# A nanobody interface with the FAD assembly factor SdhE

The starting design is a 123-residue nanobody (VHH) that lies across a helical face of the FAD assembly factor SdhE from Rhodobacterales and reaches into an adjoining loop. All structures and effects on binding described here are computed, not measured.

Target sequence: MSEPLDVMRKRLHMRSIRRGIKEMDLILMGFSKAHLAGLDATQLAVYDRLLNENDHDLYQWVSGQSDGPTEYDTLMAIIREGAVGVTRPTA

Starting nanobody: EVQLVESGGGLVQPGGSLTLSCAASGFTLSSYSMAWYRQAPGKKRELVAGINTNGMALYMDSVKGRFTISRDNAKNSVYLQMNSLRAEDTAVYYCATLRYRPPGSTGLRKNLWGQGTLVTVSS

Backbone model:
Amino acid sequence: MSEPLDVMRKRLHMRSIRRGIKEMDLILMGFSKAHLAGLDATQLAVYDRLLNENDHDLYQWVSGQSDGPTEYDTLMAIIREGAVGVTRPTA
Amino acid sequence: EVQLVESGGGLVQPGGSLTLSCAASGFTLSSYSMAWYRQAPGKKRELVAGINTNGMALYMDSVKGRFTISRDNAKNSVYLQMNSLRAEDTAVYYCATLRYRPPGSTGLRKNLWGQGTLVTVSS
Repeated sequence: MSEPLDVMRKRLHMRSIRRGIKEMDLILMGFSKAHLAGLDATQLAVYDRLLNENDHDLYQWVSGQSDGPTEYDTLMAIIREGAVGVTRPTA
Repeated sequence: EVQLVESGGGLVQPGGSLTLSCAASGFTLSSYSMAWYRQAPGKKRELVAGINTNGMALYMDSVKGRFTISRDNAKNSVYLQMNSLRAEDTAVYYCATLRYRPPGSTGLRKNLWGQGTLVTVSS
């Protein structure tokens, strides 16, 4: 049976803020607070998969040092907006 | 030469509707996630809606339930249906190809932007 959405959102929030790298904690906490409540079940499943990716790879994608899988493009567009001034240069 | 060309902007009354179109040329749009952004005067450009290559859409909270993004890969185009328009929706709307990389390039991907189309919502 699928996990209830409220439980899933709480689990994903906790995973967002506990990455262990200060910049990633800040960026993903911001994303989680602003957007998790607005994601539907399909979008939450994609975010769940994103958070299961290798931490080194995720950091490189969020910071813009490398590309990531295209399935994350729309989520990454939002996440990377929050990375400006943290892991990405302003302007 | 690659480009995105937006169209369909104009003046509309509050509560009205508009359909924006974005036509790609010089590349095949079906290989890319696409998005609409907007920029109101004096504000930062902000994401409005995105659509992945498989058709899964994502909307910012400010437009959920009012706007619909879609793609027609046969016409090499993406669309934004805007309903129940409000004065706060007034902006220049930009189509973007997310994480575009020219053929043969080894650099990081970056967005490809159109020139924009103005939407004004006013009485």

Numbering is sequential along each chain and follows no antibody scheme. The binder's CDR2 residues M56 and L58, with framework residues L47 and M60, cover a surface that includes target Q43, V46, T74 and I78. CDR3 runs from the helix bearing target D73 to the loop from Q65 to G68, where it meets a second acid, D67. Each trial modifies the best design so far, called the incumbent, and is judged against it.

## CDR3 and the acidic patch

The first trial is R99Y in CDR3. The arginine forms a salt bridge with target D73, hydrogen-bonds to the G68 backbone and lies near R80. The substitution is predicted to be beneficial and is carried forward. The tyrosine rests against D73 and R80 and bonds to the A77 backbone, while binder R109 takes over the links to D73 and G68. Relief of charge repulsion near R80, with D73 still paired, may explain the gain.

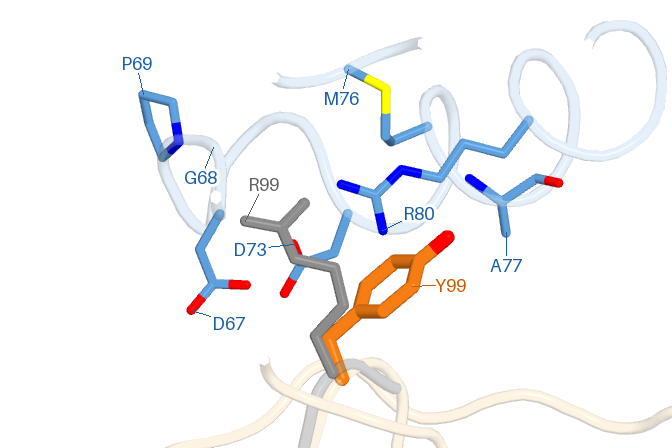
R99Y is shown with the old side chain in gray, the new one in orange and target residues, including G68, D73, A77 and R80, in blue. In every panel, a dashed line is a polar contact in that particular model; some don't hold up in repeat predictions, and the text doesn't count them.

R109K alters the CDR3 arginine that now pairs with target D67 and D73 and bonds to the G68 backbone. The variant ranks worse. Lysine stays against D67 and keeps a main-chain hydrogen bond to it, but loses the salt bridges and the G68 bond. Positive charge alone seems unable to replace the broad guanidinium group, which can engage several acceptors at once.

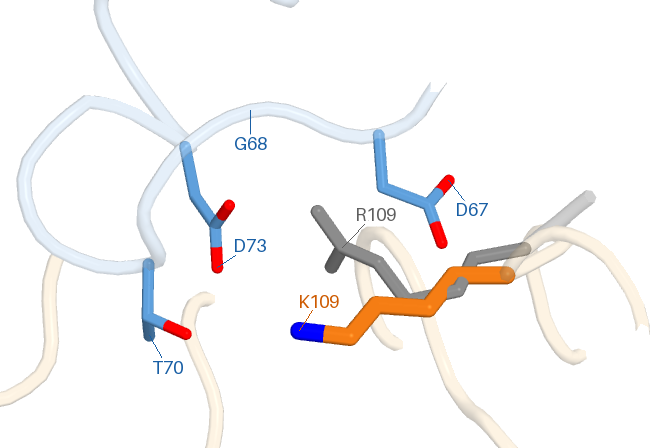
R109K is shown beside target D67, G68, T70 and D73.

The neighbouring CDR3 leucine, which leans on target Q65 and S66, is changed by L108P. This design is predicted to bind worse. Proline only grazes D67, and new hydrogen bonds from binder N52 to target E71 and T74 apparently do not make up for the lost packing along the loop.

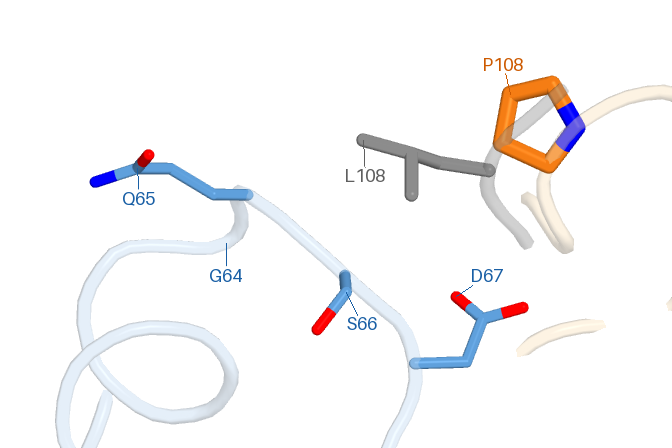
L108P appears with target G64, Q65, S66 and D67.

R109T puts a short hydroxyl side chain in place of the arginine spanning target D67, G68 and D73. The predicted effect is deleterious. Threonine touches and hydrogen-bonds to D67, but probably lacks the reach to engage G68 and D73 as well.

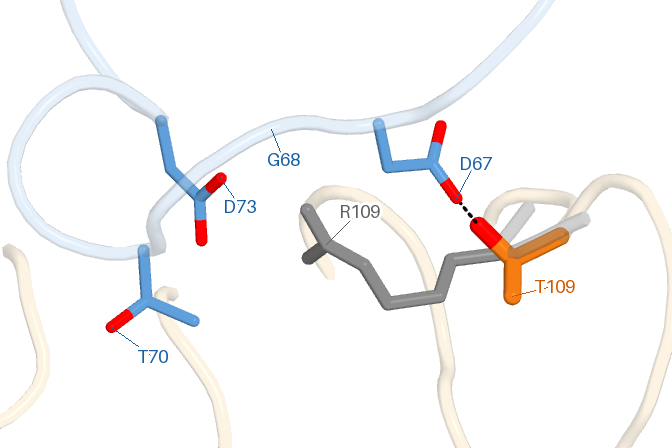
Target D67, G68, T70 and D73 are drawn around R109T.

L98T changes a CDR3 leucine seated against D73, T74 and A77 on the target helix. The variant ranks far worse. It cannot be placed reliably on the target, so no contacts explain the result, although a smaller, more polar residue might leave this site underfilled.

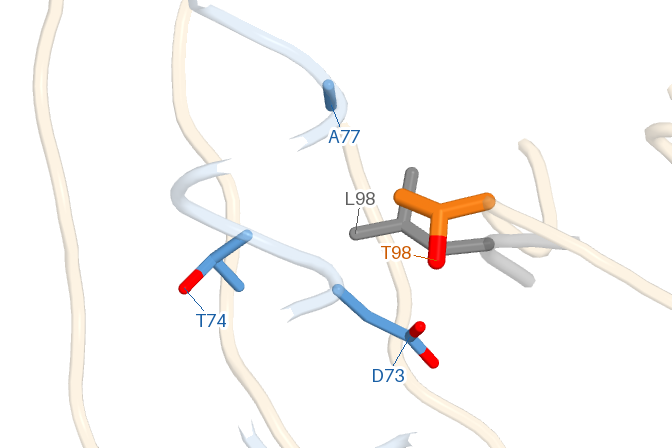
L98T is shown with target D73, T74 and A77.

Y99R/P103G returns arginine to the position contacting target D73, A77 and R80, and removes a CDR3 proline that has no stable partner on the target. The pair is predicted to be deleterious. R99 regains its D73 salt bridge and G68 bond, but binder R101 loses its bridge to D67 and binder L108 leaves Q65 and S66. This agrees with the first trial, though added flexibility from glycine may also contribute.

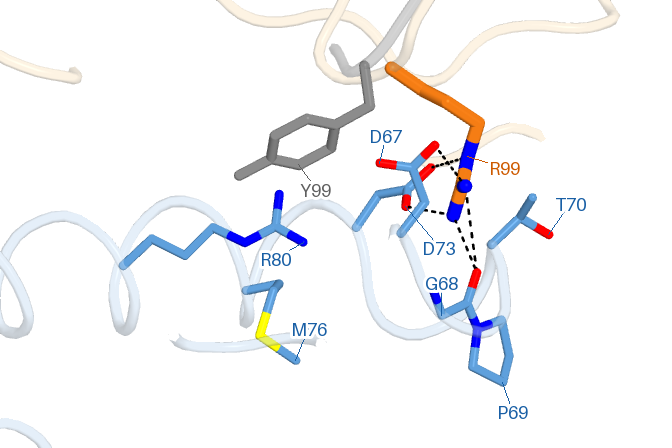
Y99R is shown among target residues including D67, G68, D73 and R80.

With R109Y, an aromatic ring replaces the arginine linked to target D67, G68 and D73. Predicted binding is far worse, and no dependable model of the complex emerges. Tyrosine cannot form salt bridges, and its rigid ring may fit poorly between the acids.

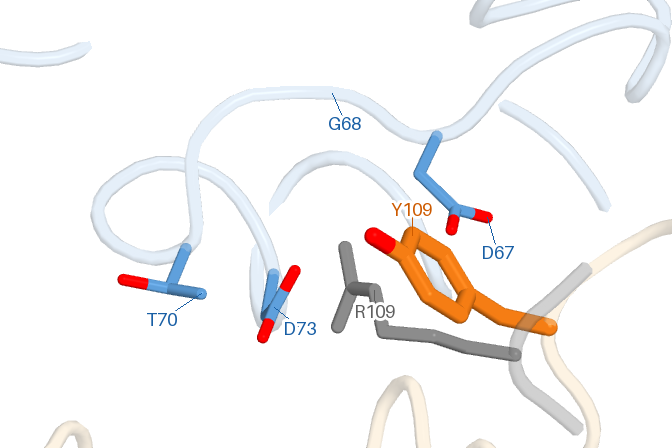
R109Y is laid onto the earlier design's pose beside target D67, G68, T70 and D73.

L108H exchanges the leucine lying along target Q65 and S66 for histidine. It ranks worse than the incumbent. Only a faint contact with Q65 remains, suggesting that the flat, polar ring follows this loop less closely than leucine does.

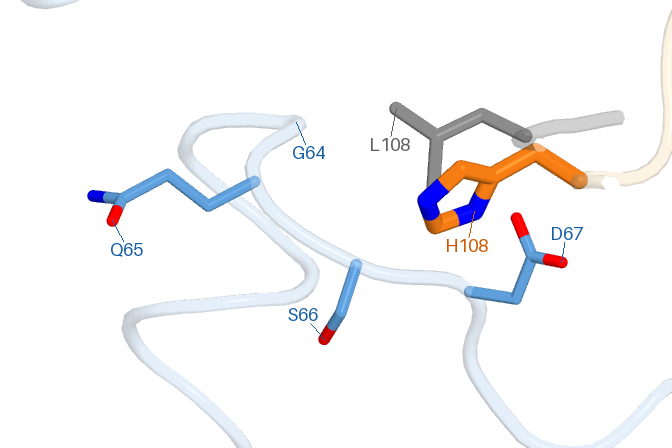
L108H is drawn with target G64, Q65, S66 and D67.

## The CDRs along the helical face and its adjoining loop

L98Y enlarges the CDR3 side chain that meets target D73, T74 and A77. The substitution is predicted to be strongly deleterious. Tyrosine touches the same residues, so the contacts do not account for the loss. The ring may simply be the wrong shape for the space against the helix.

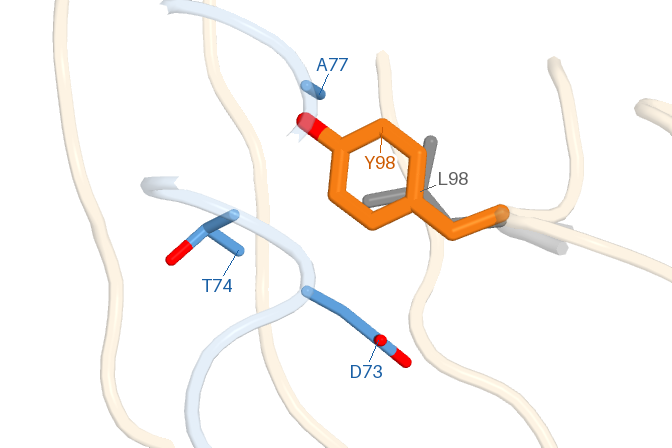
Target D73, T74 and A77 are shown around L98Y.

S33R/Y99I alters both a CDR1 serine that lightly brushes target T70, D73 and T74 and the CDR3 tyrosine beside D73, A77 and R80. The combination ranks far worse, and its placement on the target is uncertain. Arginine could crowd the helix and isoleucine could forfeit the ring's contacts, but these effects cannot be separated.

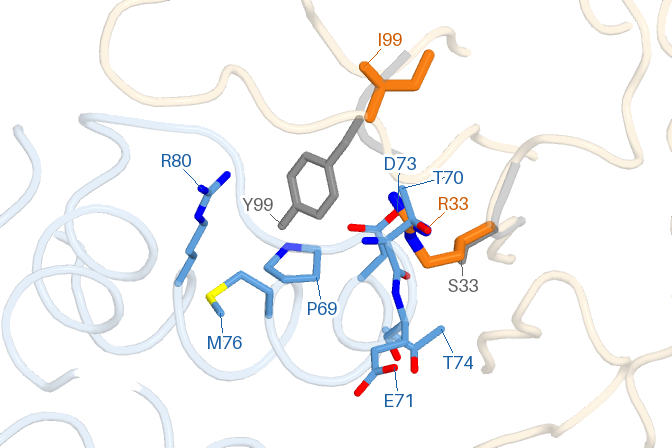
S33R/Y99I is superimposed on the earlier design's pose near target T70, D73, T74 and R80.

Y99F/R109Q removes the hydroxyl from that same tyrosine and the charge from the position paired with target D67 and D73. The design is predicted to bind worse. F99 lies against target D73, M76, A77 and R80, whereas Q109 makes no lasting contact. Losing the arginine is the likelier cause, although neither substitution is tested alone.

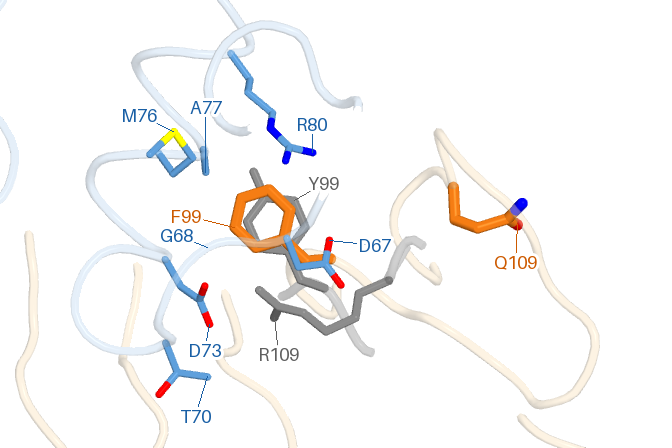
Y99F/R109Q appears with target residues including D67, D73, M76 and R80.

M56L/L108N changes the CDR2 methionine covering target T42, Q43 and V46, together with the CDR3 leucine on Q65 and S66. The variant ranks worse. L56 no longer reaches V46, N108 only skims Q65 and D67, and binder R101 loses its salt bridge to D67. Thinner packing at either site could be responsible.

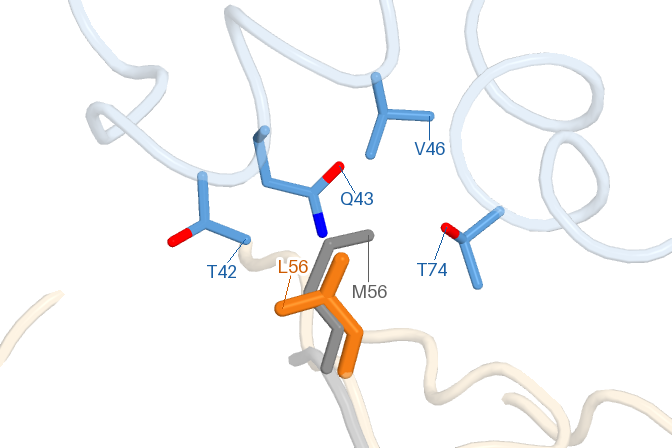
M56L is shown with target T42, Q43, V46 and T74.

N52Q adds a methylene group to a CDR2 asparagine that makes only marginal contact with target E71 and T74. The variant is predicted to bind far better and becomes the incumbent, retaining R99Y. Glutamine hydrogen-bonds to the E71 backbone and to T74, against which it also rests. The extra length probably brings the amide into good bonding range. Elsewhere, binder L47 gains contact with target E81, and binder Y99 trades its packing against R80 for a hydrogen bond.

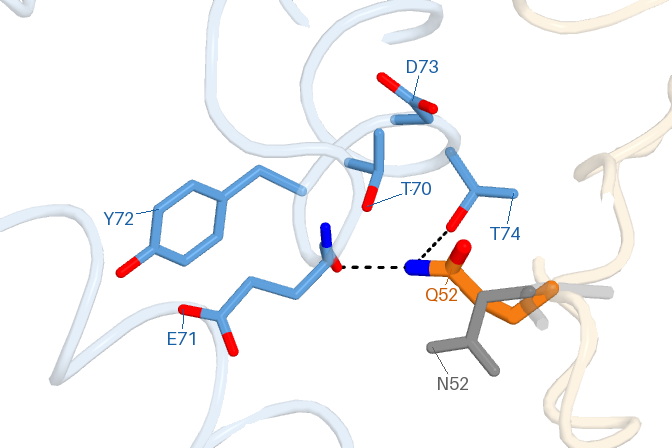
N52Q is drawn beside target T70, E71, Y72, D73 and T74.

N54D introduces a negative charge at a CDR2 position with no persistent target contact. It is predicted to be neutral and is not retained. The aspartate also stays clear of the target, which presumably explains why its charge matters little.

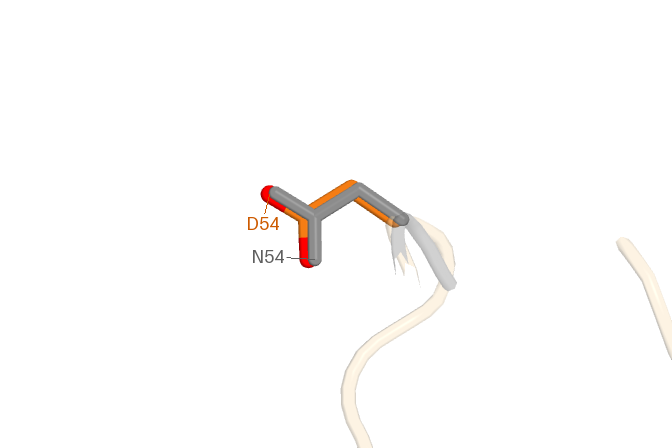
N54D is shown with no target residue close enough to be drawn.

R109N places a short, neutral amide where arginine connects target D67, G68 and D73. This design ranks far worse. Like threonine, asparagine touches and hydrogen-bonds to D67 without the salt bridges or the G68 bond, again suggesting that reach and charge are needed together.

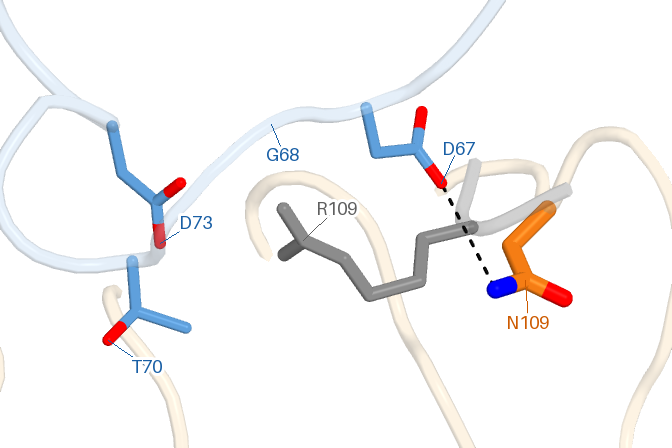
R109N appears beside target D67, G68, T70 and D73.

## T74 and the surface between the helices

L98F sets a purely hydrophobic ring in place of the leucine against target D73, T74 and A77. The predicted effect is strongly deleterious. Phenylalanine keeps those neighbours, but binder L47 loses its contact with A77 and its main-chain hydrogen bond to E81. Since tyrosine also fares badly here, ring bulk is a more plausible problem than polarity.

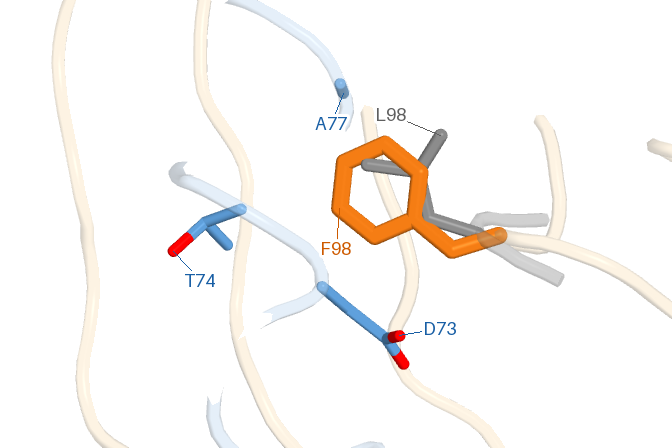
L98F is drawn with target D73, T74 and A77.

S33K/G50N enlarges the CDR1 serine near target T70, D73 and T74 and a CDR2 glycine that just reaches T74. The pair is predicted to bind far worse and yields no trustworthy binding geometry. Small residues may be what lets these loops approach the helix, though either substitution could be the cause.

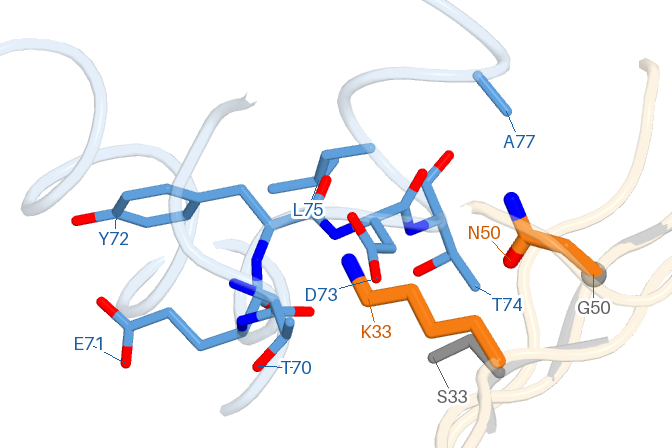
S33K/G50N is laid onto the earlier design's pose near target residues including T70, D73 and T74.

N54D/L58Y combines the aspartate at the non-contacting CDR2 position with a change to the leucine that meets target Q43, T74, L75 and I78. The design ranks better, and both substitutions enter the incumbent. Y58 keeps the leucine's partners and extends to target L39, while binder S33 and Q52 gain hydrogen bonds to T74. D54 still has no stable contact and is predicted to be neutral alone, so the gain probably comes from tyrosine filling more of the space between the helices.

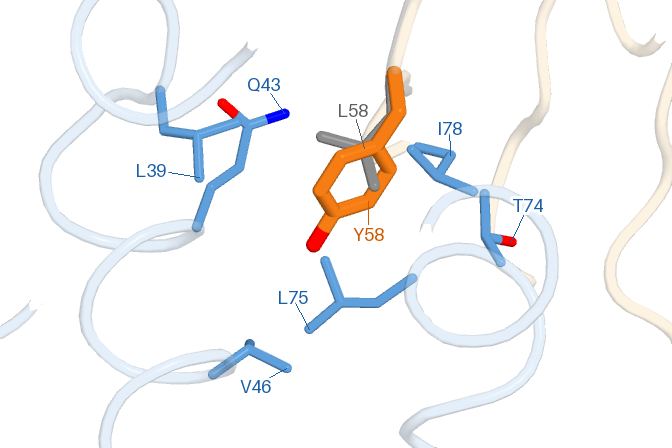
L58Y is shown among target L39, Q43, V46, T74, L75 and I78.

Y58T replaces the ring contacting target L39, Q43, T74, L75 and I78 with a small, branched side chain. It ranks far worse. Threonine hydrogen-bonds to Q43 and still touches I78, but gives up L39, T74 and L75. A polar bond appears to be poor compensation for that buried surface.

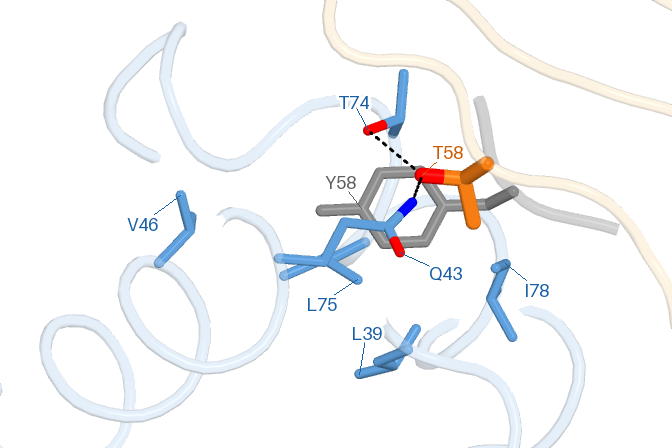
Y58T is drawn with target L39, Q43, V46, T74, L75 and I78.

## The interface as a whole

The best design overall carries N52Q/N54D/L58Y/R99Y. Its interface is modelled with confidence, and it is predicted to bind far better than the starting nanobody.

Final nanobody: EVQLVESGGGLVQPGGSLTLSCAASGFTLSSYSMAWYRQAPGKKRELVAGIQTDGMAYYMDSVKGRFTISRDNAKNSVYLQMNSLRAEDTAVYYCATLYYRPPGSTGLRKNLWGQGTLVTVSS

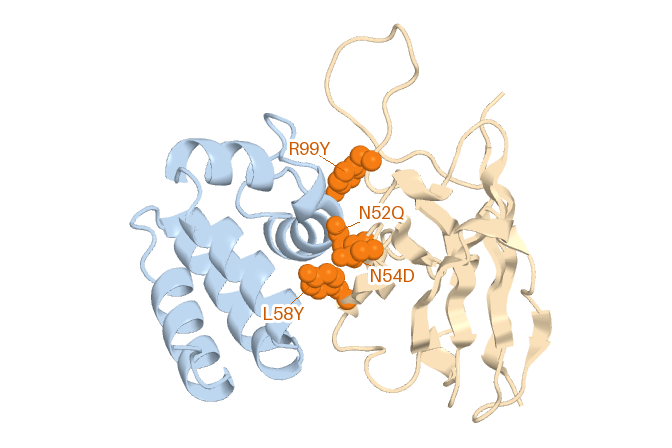
The whole final complex is shown with the target in pale blue, the binder in pale orange and the side chains that differ from the start as orange spheres.

On the helical face of SdhE, the predictions favor side chains closely matched in size to their sites. Binder position 58 suits a large aromatic residue that reaches target L39, L75 and I78, and position 52 suits glutamine, long enough to bond to E71 and T74. Tyrosine is preferred to arginine at position 99, beside target R80. At position 98, leucine ranks far above threonine, phenylalanine and tyrosine. Binder M56 and framework residues L47 and M60 extend the covered surface, while position 54 accepts either asparagine or aspartate.

At the acidic patch, the predictions favor arginine at binder position 109, where it joins target D67, G68 and D73 in a way that even lysine does not reproduce. Binder R101 also pairs with D67, and leucine at 108 follows the Q65 and S66 loop best among the residues tried. The changes to avoid are replacing R109, resizing L98, shrinking residue 58 and putting proline or a polar residue at 108. Long basic side chains at position 33 also look unfavorable, although that evidence comes only from paired substitutions.